# Designing a minibinder against a DUF465 domain-containing protein

The target is a DUF465 domain-containing protein from Methylobacteriaceae.

Target sequence: MRTVSNEPHAGPLGTADPEEAAFLALHAEREEIERSLALAQVRQRFGQDDEEIERARAEERELLLSLDRLMTRIRAAEYKRQPGARRW

Starting binder: MKKLTKKQLKDFRKEFENKVDYYINYYENNPDEISEIYVRSAFETLIDMLEYILKQLIKDLKEELKKKKKQ

A model of the two together, with the target as the first chain:
């Protein structure tokens, strides 16, 4: 079953630019990691047994490492996109 | 194995409300294409949190019903 449709804007907002699309994809990946992180934190706080809690704690550690690496990529992409530096 | 207590449910509600406030503040400060992605992720995240708690409550209720049938 498909998840909720991500109805992309295809109109005049002009997201056909490959550089912009790649930057938005990096942020979509970030939000997915943050979603998984939030759930891991809920499992840690409200989990029913110690094994679940420890698995969630381990998952949180892995997600934080992944997020750190992704944020490095995002910062690099932001530097290349600096519109003020490249007005024209 | 632990059952969810009333205190834990109160704490969850507070955490859920804090998460909603975080997303509202983020959206208000970033009304653009990145915010569109973030709004979708926010709904997914909030649903995941609720689903987890609901599954735990249903499990707790099923265990209570099994005990009453045994009596």
């Amino acid at each position: 079953m498909r998840t909720v449709s991500n109805e992309p804007h295809a109109g005049p907002l002009g997201t056909a630019d490959p550089e912009e699309a790649a930057f938005l994809a990096l942020h979509a990946e970030r939000e997915e990691i943050e979603r998984s992180l939030a759930l891991a934190q809920v499992r840690q706080r409200f989990g029913q047994d110690d094994e679940e809690i420890e698995r969630a704690r381990a998952e949180e550690r892995e997600l934080l490492l992944s997020l750190d690496r992704l944020m490095t990529r995002i910062r690099a992409a932001e530097y290349k996109r600096q519109p003020g530096a490249r007005r024209w | 194995m632990k059952k969810l207590t009333k205190k834990q449910l109160k704490d969850f509600r507070k955490e859920f409300e804090n998460k909603v406030d975080y997303y509202i503040n983020y959206y208000e400060n970033n009304p653009d294409e990145i915010s569109e992605i973030y709004v979708r992720s926010a709904f997914e995240t909030l649903i995941d949190m609720l689903e987890y708690i609901l599954k735990q409550l249903i499990k707790d209720l099923k265990e209570e019903l099994k005990k009453k049938k045994k009596q």

All structures and binding effects described here are computed predictions, not laboratory measurements.

## 1. E33H and Y52E

Problem: How does the starting binder fare with E33H in the loop between its helices and Y52E in helix 2?

Solution: The candidate ranks far lower and is discarded. Binder Y52 lies against target L39, V42, R43 and F46 and hydrogen-bonds to target E52. Glutamate gains a salt bridge with R43 but loses F46 and brings negative charge near target E52. Binder H33 moves from target L24 to F23 and H27, which binder I34 leaves as the binder shifts. Losing the aromatic ring is a plausible cause, though neither substitution is tested alone.

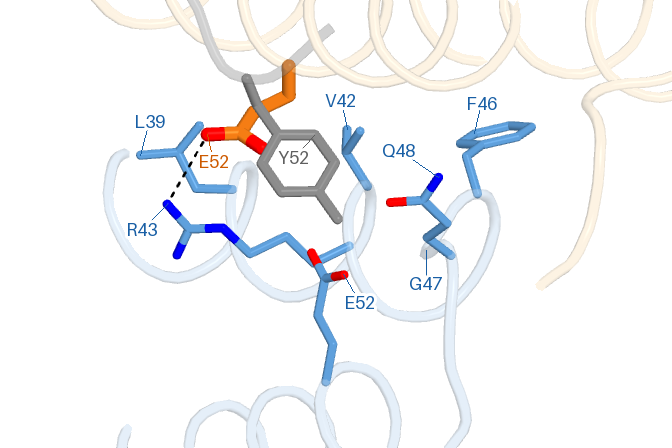
Binder Y52E, old side chain gray and new one orange, with target L39, V42, R43, F46 and E52 in blue. Throughout, dashed lines are the polar contacts of just the one model drawn; the discussion ignores those that don't recur across predictions.

## 2. S41H

Problem: What does S41H, in helix 2, do to the starting binder?

Solution: The ranking is about the same, so the starting binder stays. Serine touches target E31, while the larger histidine also reaches R35 and hydrogen-bonds to the E31 backbone. The binder repositions, however, and its I34 loses target F23 and H27. Gains and losses may cancel.

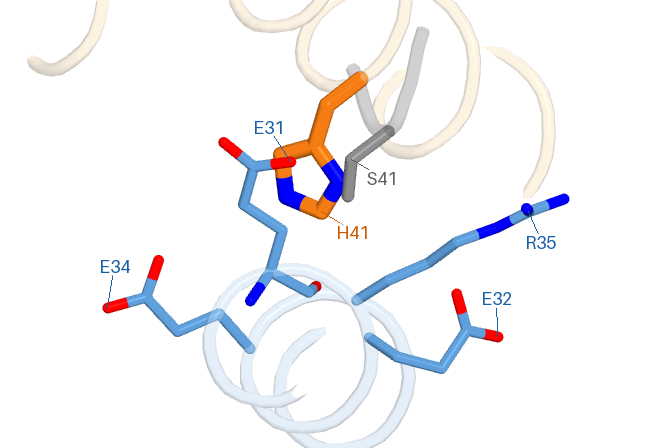
Binder S41H near target E31, E32, E34 and R35.

## 3. E44P and Y52R

Problem: Where does a candidate with E44P and Y52R, both in helix 2, rank?

Solution: It ranks far lower and is dropped. No reliable bound arrangement emerges, so its contacts are unknown. The substitutions remove binder E44's salt bridge with target R35 and the tyrosine ring beside target V42 and F46. Proline tends to break helices, and arginine could repel target R43, so either might be responsible.

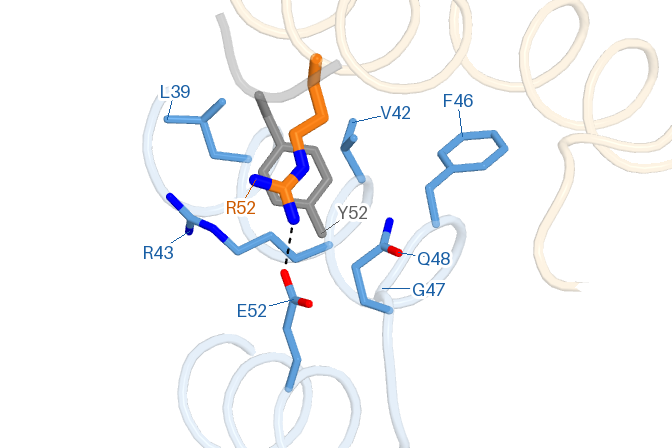
Binder Y52R with target L39, V42, R43, F46 and E52.

## 4. D11H

Problem: How does D11H, in helix 1, compare with the starting binder?

Solution: This substitution is predicted to impair binding and is not kept. Aspartate rests against target F46, whereas histidine hydrogen-bonds to target R45 and leaves F46. Binder I34 also gains contact with target L24. The new contacts may be poor compensation for less coverage of the F46 ring.

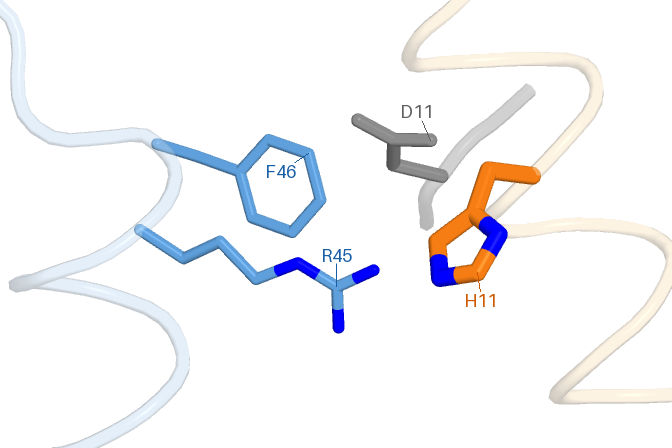
Binder D11H beside target R45 and F46.

## 5. Q56N

Problem: What follows from shortening a helix 2 side chain with Q56N?

Solution: The candidate ranks higher and becomes the running best. Glutamine hydrogen-bonds to target Q48. Asparagine still touches Q48 but bonds to the backbone of target F46, while binder K59 loses its hold on Q48. The shorter amide probably suits the end of this target helix, where the backbone offers a steadier partner than a flexible side chain.

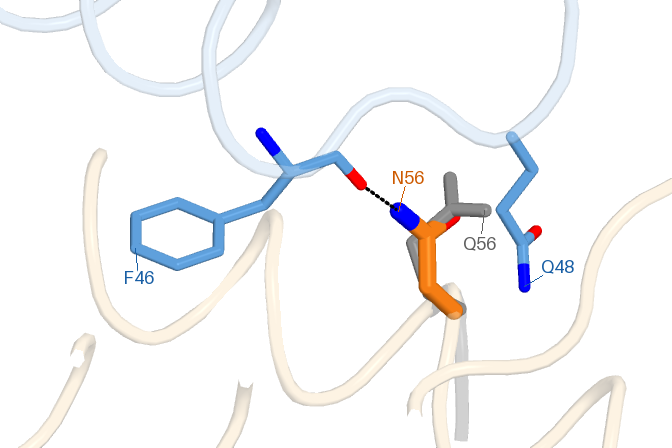
Binder Q56N with target F46 and Q48.

## 6. Y26K

Problem: How does the running best respond to Y26K in helix 1?

Solution: Binding is predicted to improve, and Y26K joins Q56N in the running best. Neither tyrosine nor lysine contacts the target consistently here. Elsewhere, binder I37 gains target E31 and binder E44 nears the like-charged target E32, while binder I34, Y38 and T45 lose touch with target F23, R30 and R35, respectively. These changes do not clearly explain the gain, though lysine may suit the acidic target surface nearby.

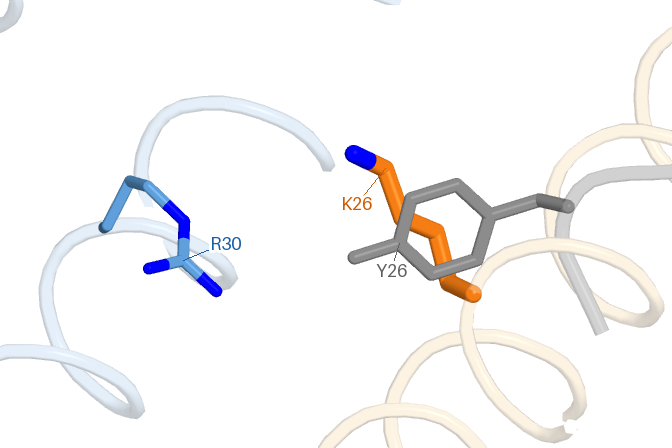
Binder Y26K and target R30.

## 7. Y23K

Problem: What is the effect of another helix 1 lysine, Y23K?

Solution: The candidate ranks lower and is set aside. Tyrosine only grazes target E31, whereas lysine forms salt bridges with E31 and E34. Binder K26 pairs with the same glutamates, and binder Y22 hydrogen-bonds to E34. These favorable-looking contacts do not account for the decline. Perhaps the tyrosine supports the binder's own fold.

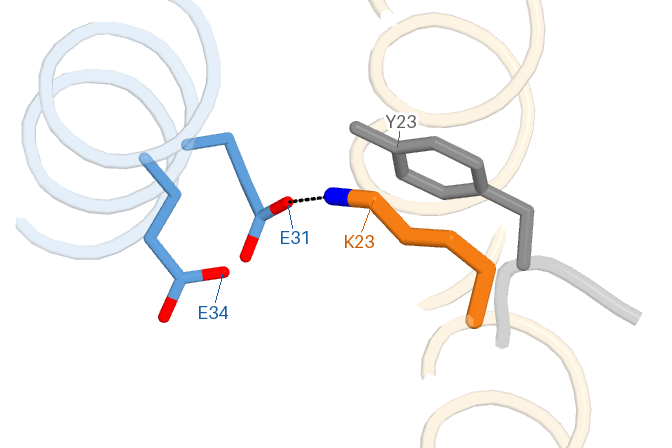
Binder Y23K facing target E31 and E34.

## 8. K2R

Problem: Does K2R, in the binder's N-terminal loop, change the ranking?

Solution: It makes little difference, and K2 stays. Both residues form backbone-mediated hydrogen bonds with target Q48. Arginine adds packing against Q48 and a salt bridge with target D50, but a charge pair on a mobile terminus may be worth little.

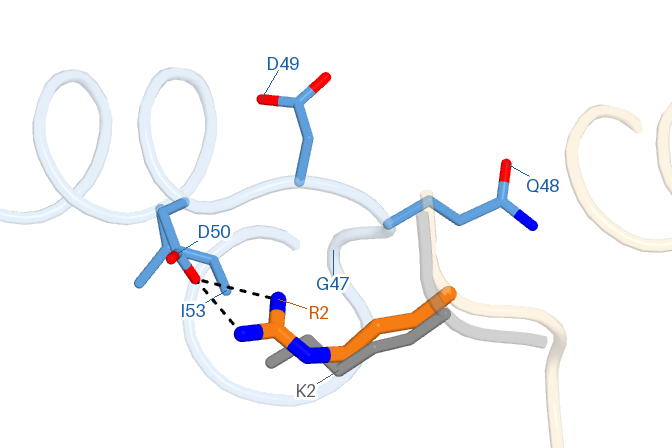
Binder K2R near target G47, Q48, D49 and D50.

## 9. E33A

Problem: How does E33A, in the loop between the helices, fare?

Solution: It ranks level with the running best and is not adopted. Alanine keeps the contact with target L24 and removes a negative charge near target E20, suggesting that this repulsion costs little. Binder Y22 and K26 again gain polar contacts around target E31 and E34, without evident benefit.

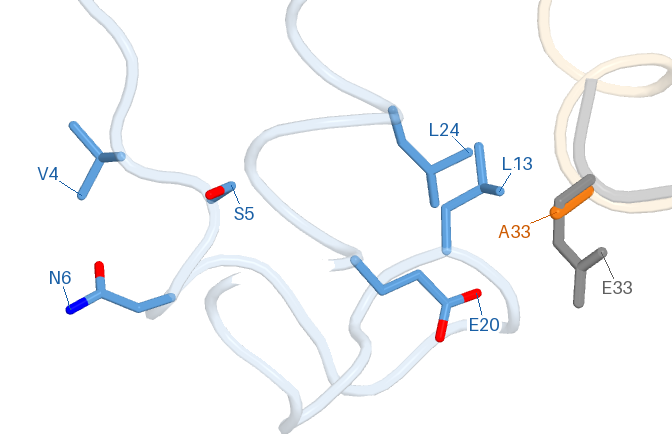
Binder E33A with target residues including E20 and L24.

## 10. Y38H

Problem: What happens with Y38H in helix 2?

Solution: The candidate ranks lower, leaving the running best unchanged. Tyrosine lies against target E31 and hydrogen-bonds to target R30. Histidine stays against E31 and moves its hydrogen bond to that residue. This exchange does not by itself explain the drop, although histidine's weaker preference for helices could contribute.

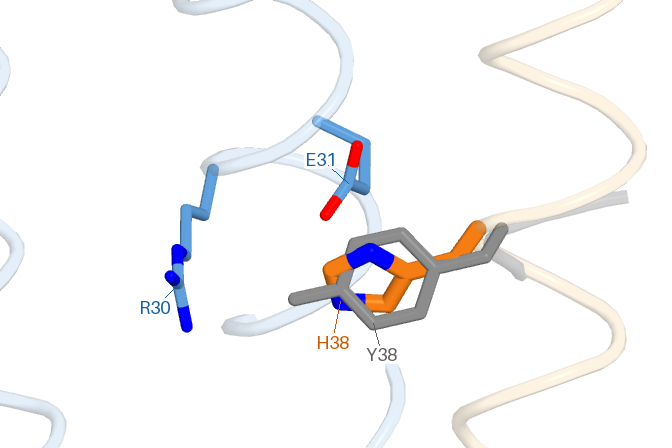
Binder Y38H beside target R30 and E31.

## 11. L4Y

Problem: How does L4Y, near the binder's N-terminus, compare?

Solution: Predicted binding is essentially unchanged, so L4 remains. Leucine touches target F46. Tyrosine also reaches target Q48 and hydrogen-bonds to the F46 backbone, but binder N56 loses its own bond to that backbone and binder M1 leaves Q48. The tyrosine seems merely to take over existing roles.

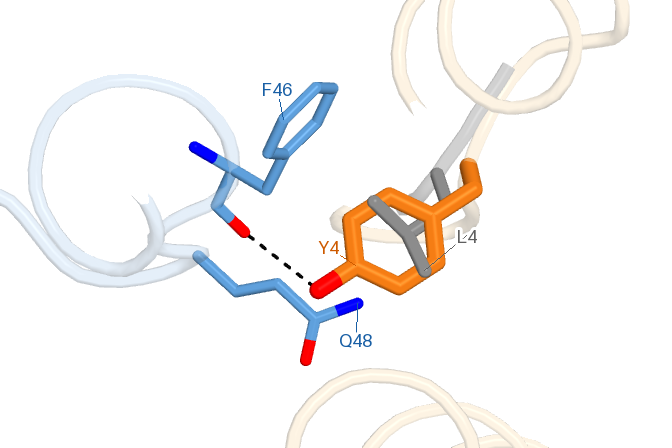
Binder L4Y with target F46 and Q48.

## 12. E15D and Y38I

Problem: What results from combining E15D in helix 1 with Y38I in helix 2?

Solution: Together they are predicted to improve binding, and both enter the running best. Binder D15 keeps the salt bridge with target R45 but rests against F46 instead of R45. Binder I38 gives up tyrosine's contacts with target R30 and E31, so those appear dispensable. Binder K26 pairs with target E31 and E34, and binder Y22 bonds to E34, as also happens in candidates that rank no higher. Added coverage of F46 may help, but neither substitution can be credited alone.

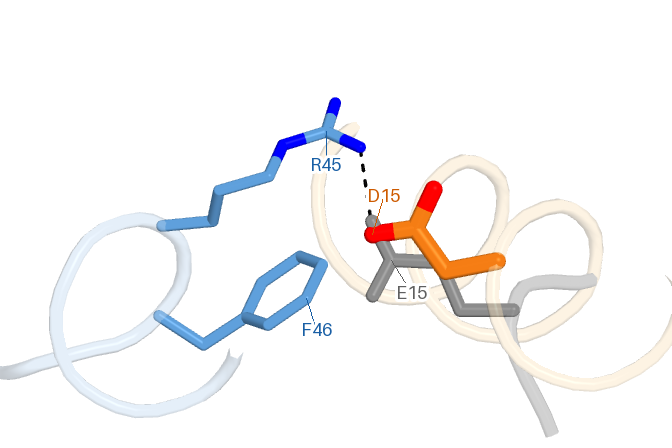
Binder E15D beside target R45 and F46.

## 13. I34L and I37M

Problem: How do I34L in the connecting loop and I37M in helix 2 affect the running best?

Solution: The ranking falls far lower, and both isoleucines stay. Binder I34 lies against target H27, and binder I37 against target L24, H27 and E31. The candidate cannot be placed on the target with confidence. Both replacements are hydrophobic, so isoleucine's branched shape may matter at one or both positions.

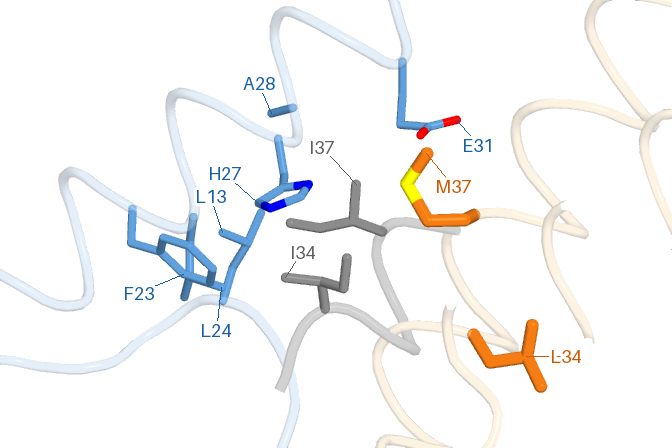
Binder I34L and I37M, overlaid on the earlier design's pose, with target F23, L24, H27, A28 and E31.

## 14. F12L and I53V

Problem: What do the smaller side chains of F12L in helix 1 and I53V in helix 2 do?

Solution: The pair is predicted to impair binding and is discarded. Binder F12 and I53 both press against target F46. L12 still does, but V53 only brushes target V42. Binder Q8 and D11 also lose F46, and binder K2 loses a hydrogen bond to target Q48. The pocket around F46 probably loosens, though each substitution's share is unknown.

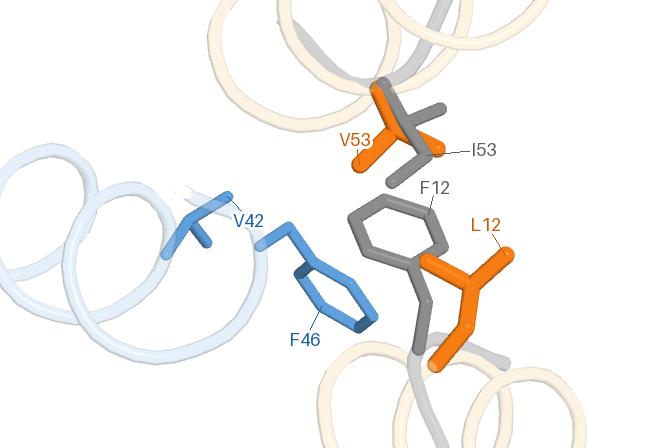
Binder F12L and I53V around target V42 and F46.

## 15. D11M

Problem: Where does the running best rank with D11M in helix 1?

Solution: It ranks about where it did, and D11 is retained. Methionine keeps the contact with target F46 but loses the salt bridge that aspartate now makes with target R45. Binder N56 also loses its bond to the F46 backbone. Taken with D11H, this suggests that touching F46 matters more than charge at position 11.

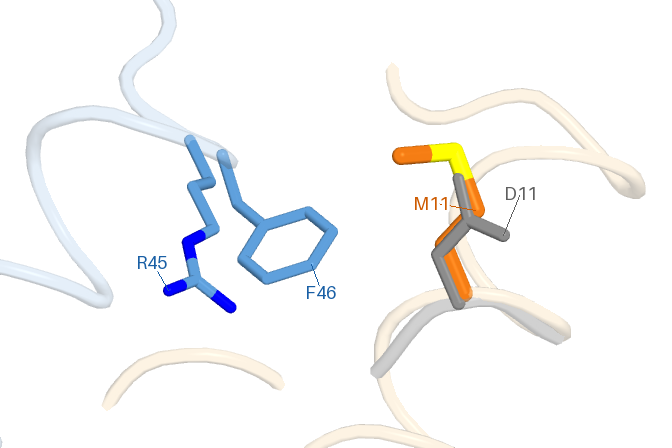
Binder D11M with target R45 and F46.

## 16. K2R

Problem: How does K2R fare in the N-terminal loop now that E15D and Y38I are present?

Solution: Again the ranking holds steady, and lysine stays. Arginine preserves the hydrogen bonds with target Q48, packs against it and pairs with target D50. The repeated result suggests that these extra contacts add little.

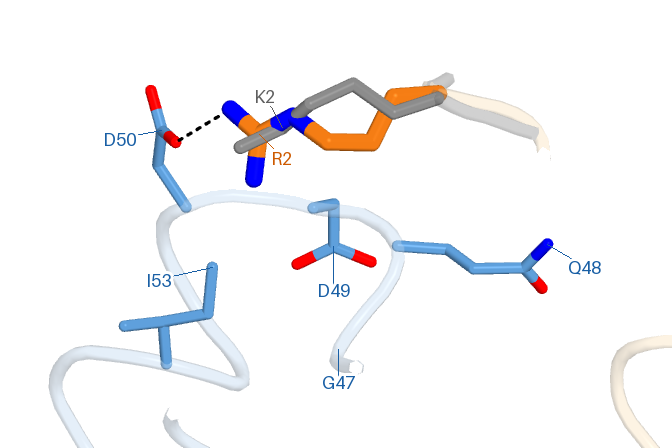
Binder K2R alongside target Q48, D49, D50 and I53.

## What this target wants from a binder

The best design carries E15D, Y26K, Y38I and Q56N. It ranks far higher than the starting binder, and its interface is predicted with confidence.

Final binder: MKKLTKKQLKDFRKDFENKVDYYINKYENNPDEISEIIVRSAFETLIDMLEYILKNLIKDLKEELKKKKKQ

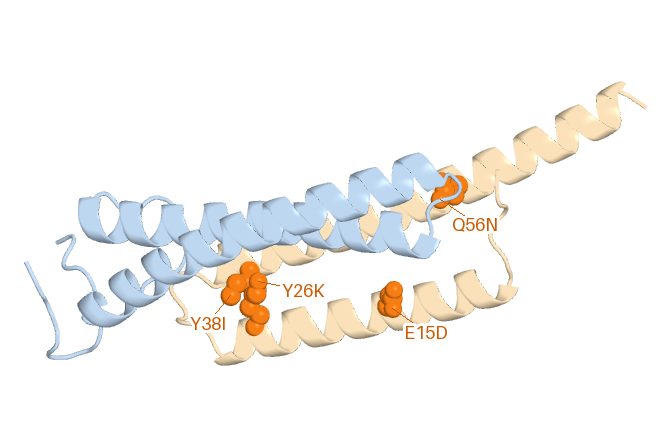
The final complex, target pale blue and binder pale orange, with side chains that differ from the start shown as orange spheres.

The predictions favor enclosing target F46. Binder F12 and I53 supply hydrophobic bulk, with Q8, D11 and D15 around them and M49 against neighboring target V42. Binder Y52 spans target L39, V42, R43 and F46 and hydrogen-bonds to target E52. A short amide at binder position 56 reaches the F46 backbone. At the other end, the predictions favor keeping binder I34 and I37 against the patch formed by target L24, H27 and E31.

Between these anchors, the charges are largely complementary. Binder D11 and D15 meet target R45, binder E44 and D48 meet target R35, and binder K26 meets target E31 and E34. Extra salt bridges do not guarantee a gain, however: K2R is neutral and Y23K ranks lower.

The predictions argue against histidine at binder positions 11 and 38, and against lysine at 23. On evidence from paired substitutions only, they also discourage charge at 52, proline at 44, shrinking 12 and 53, and reshaping 34 and 37.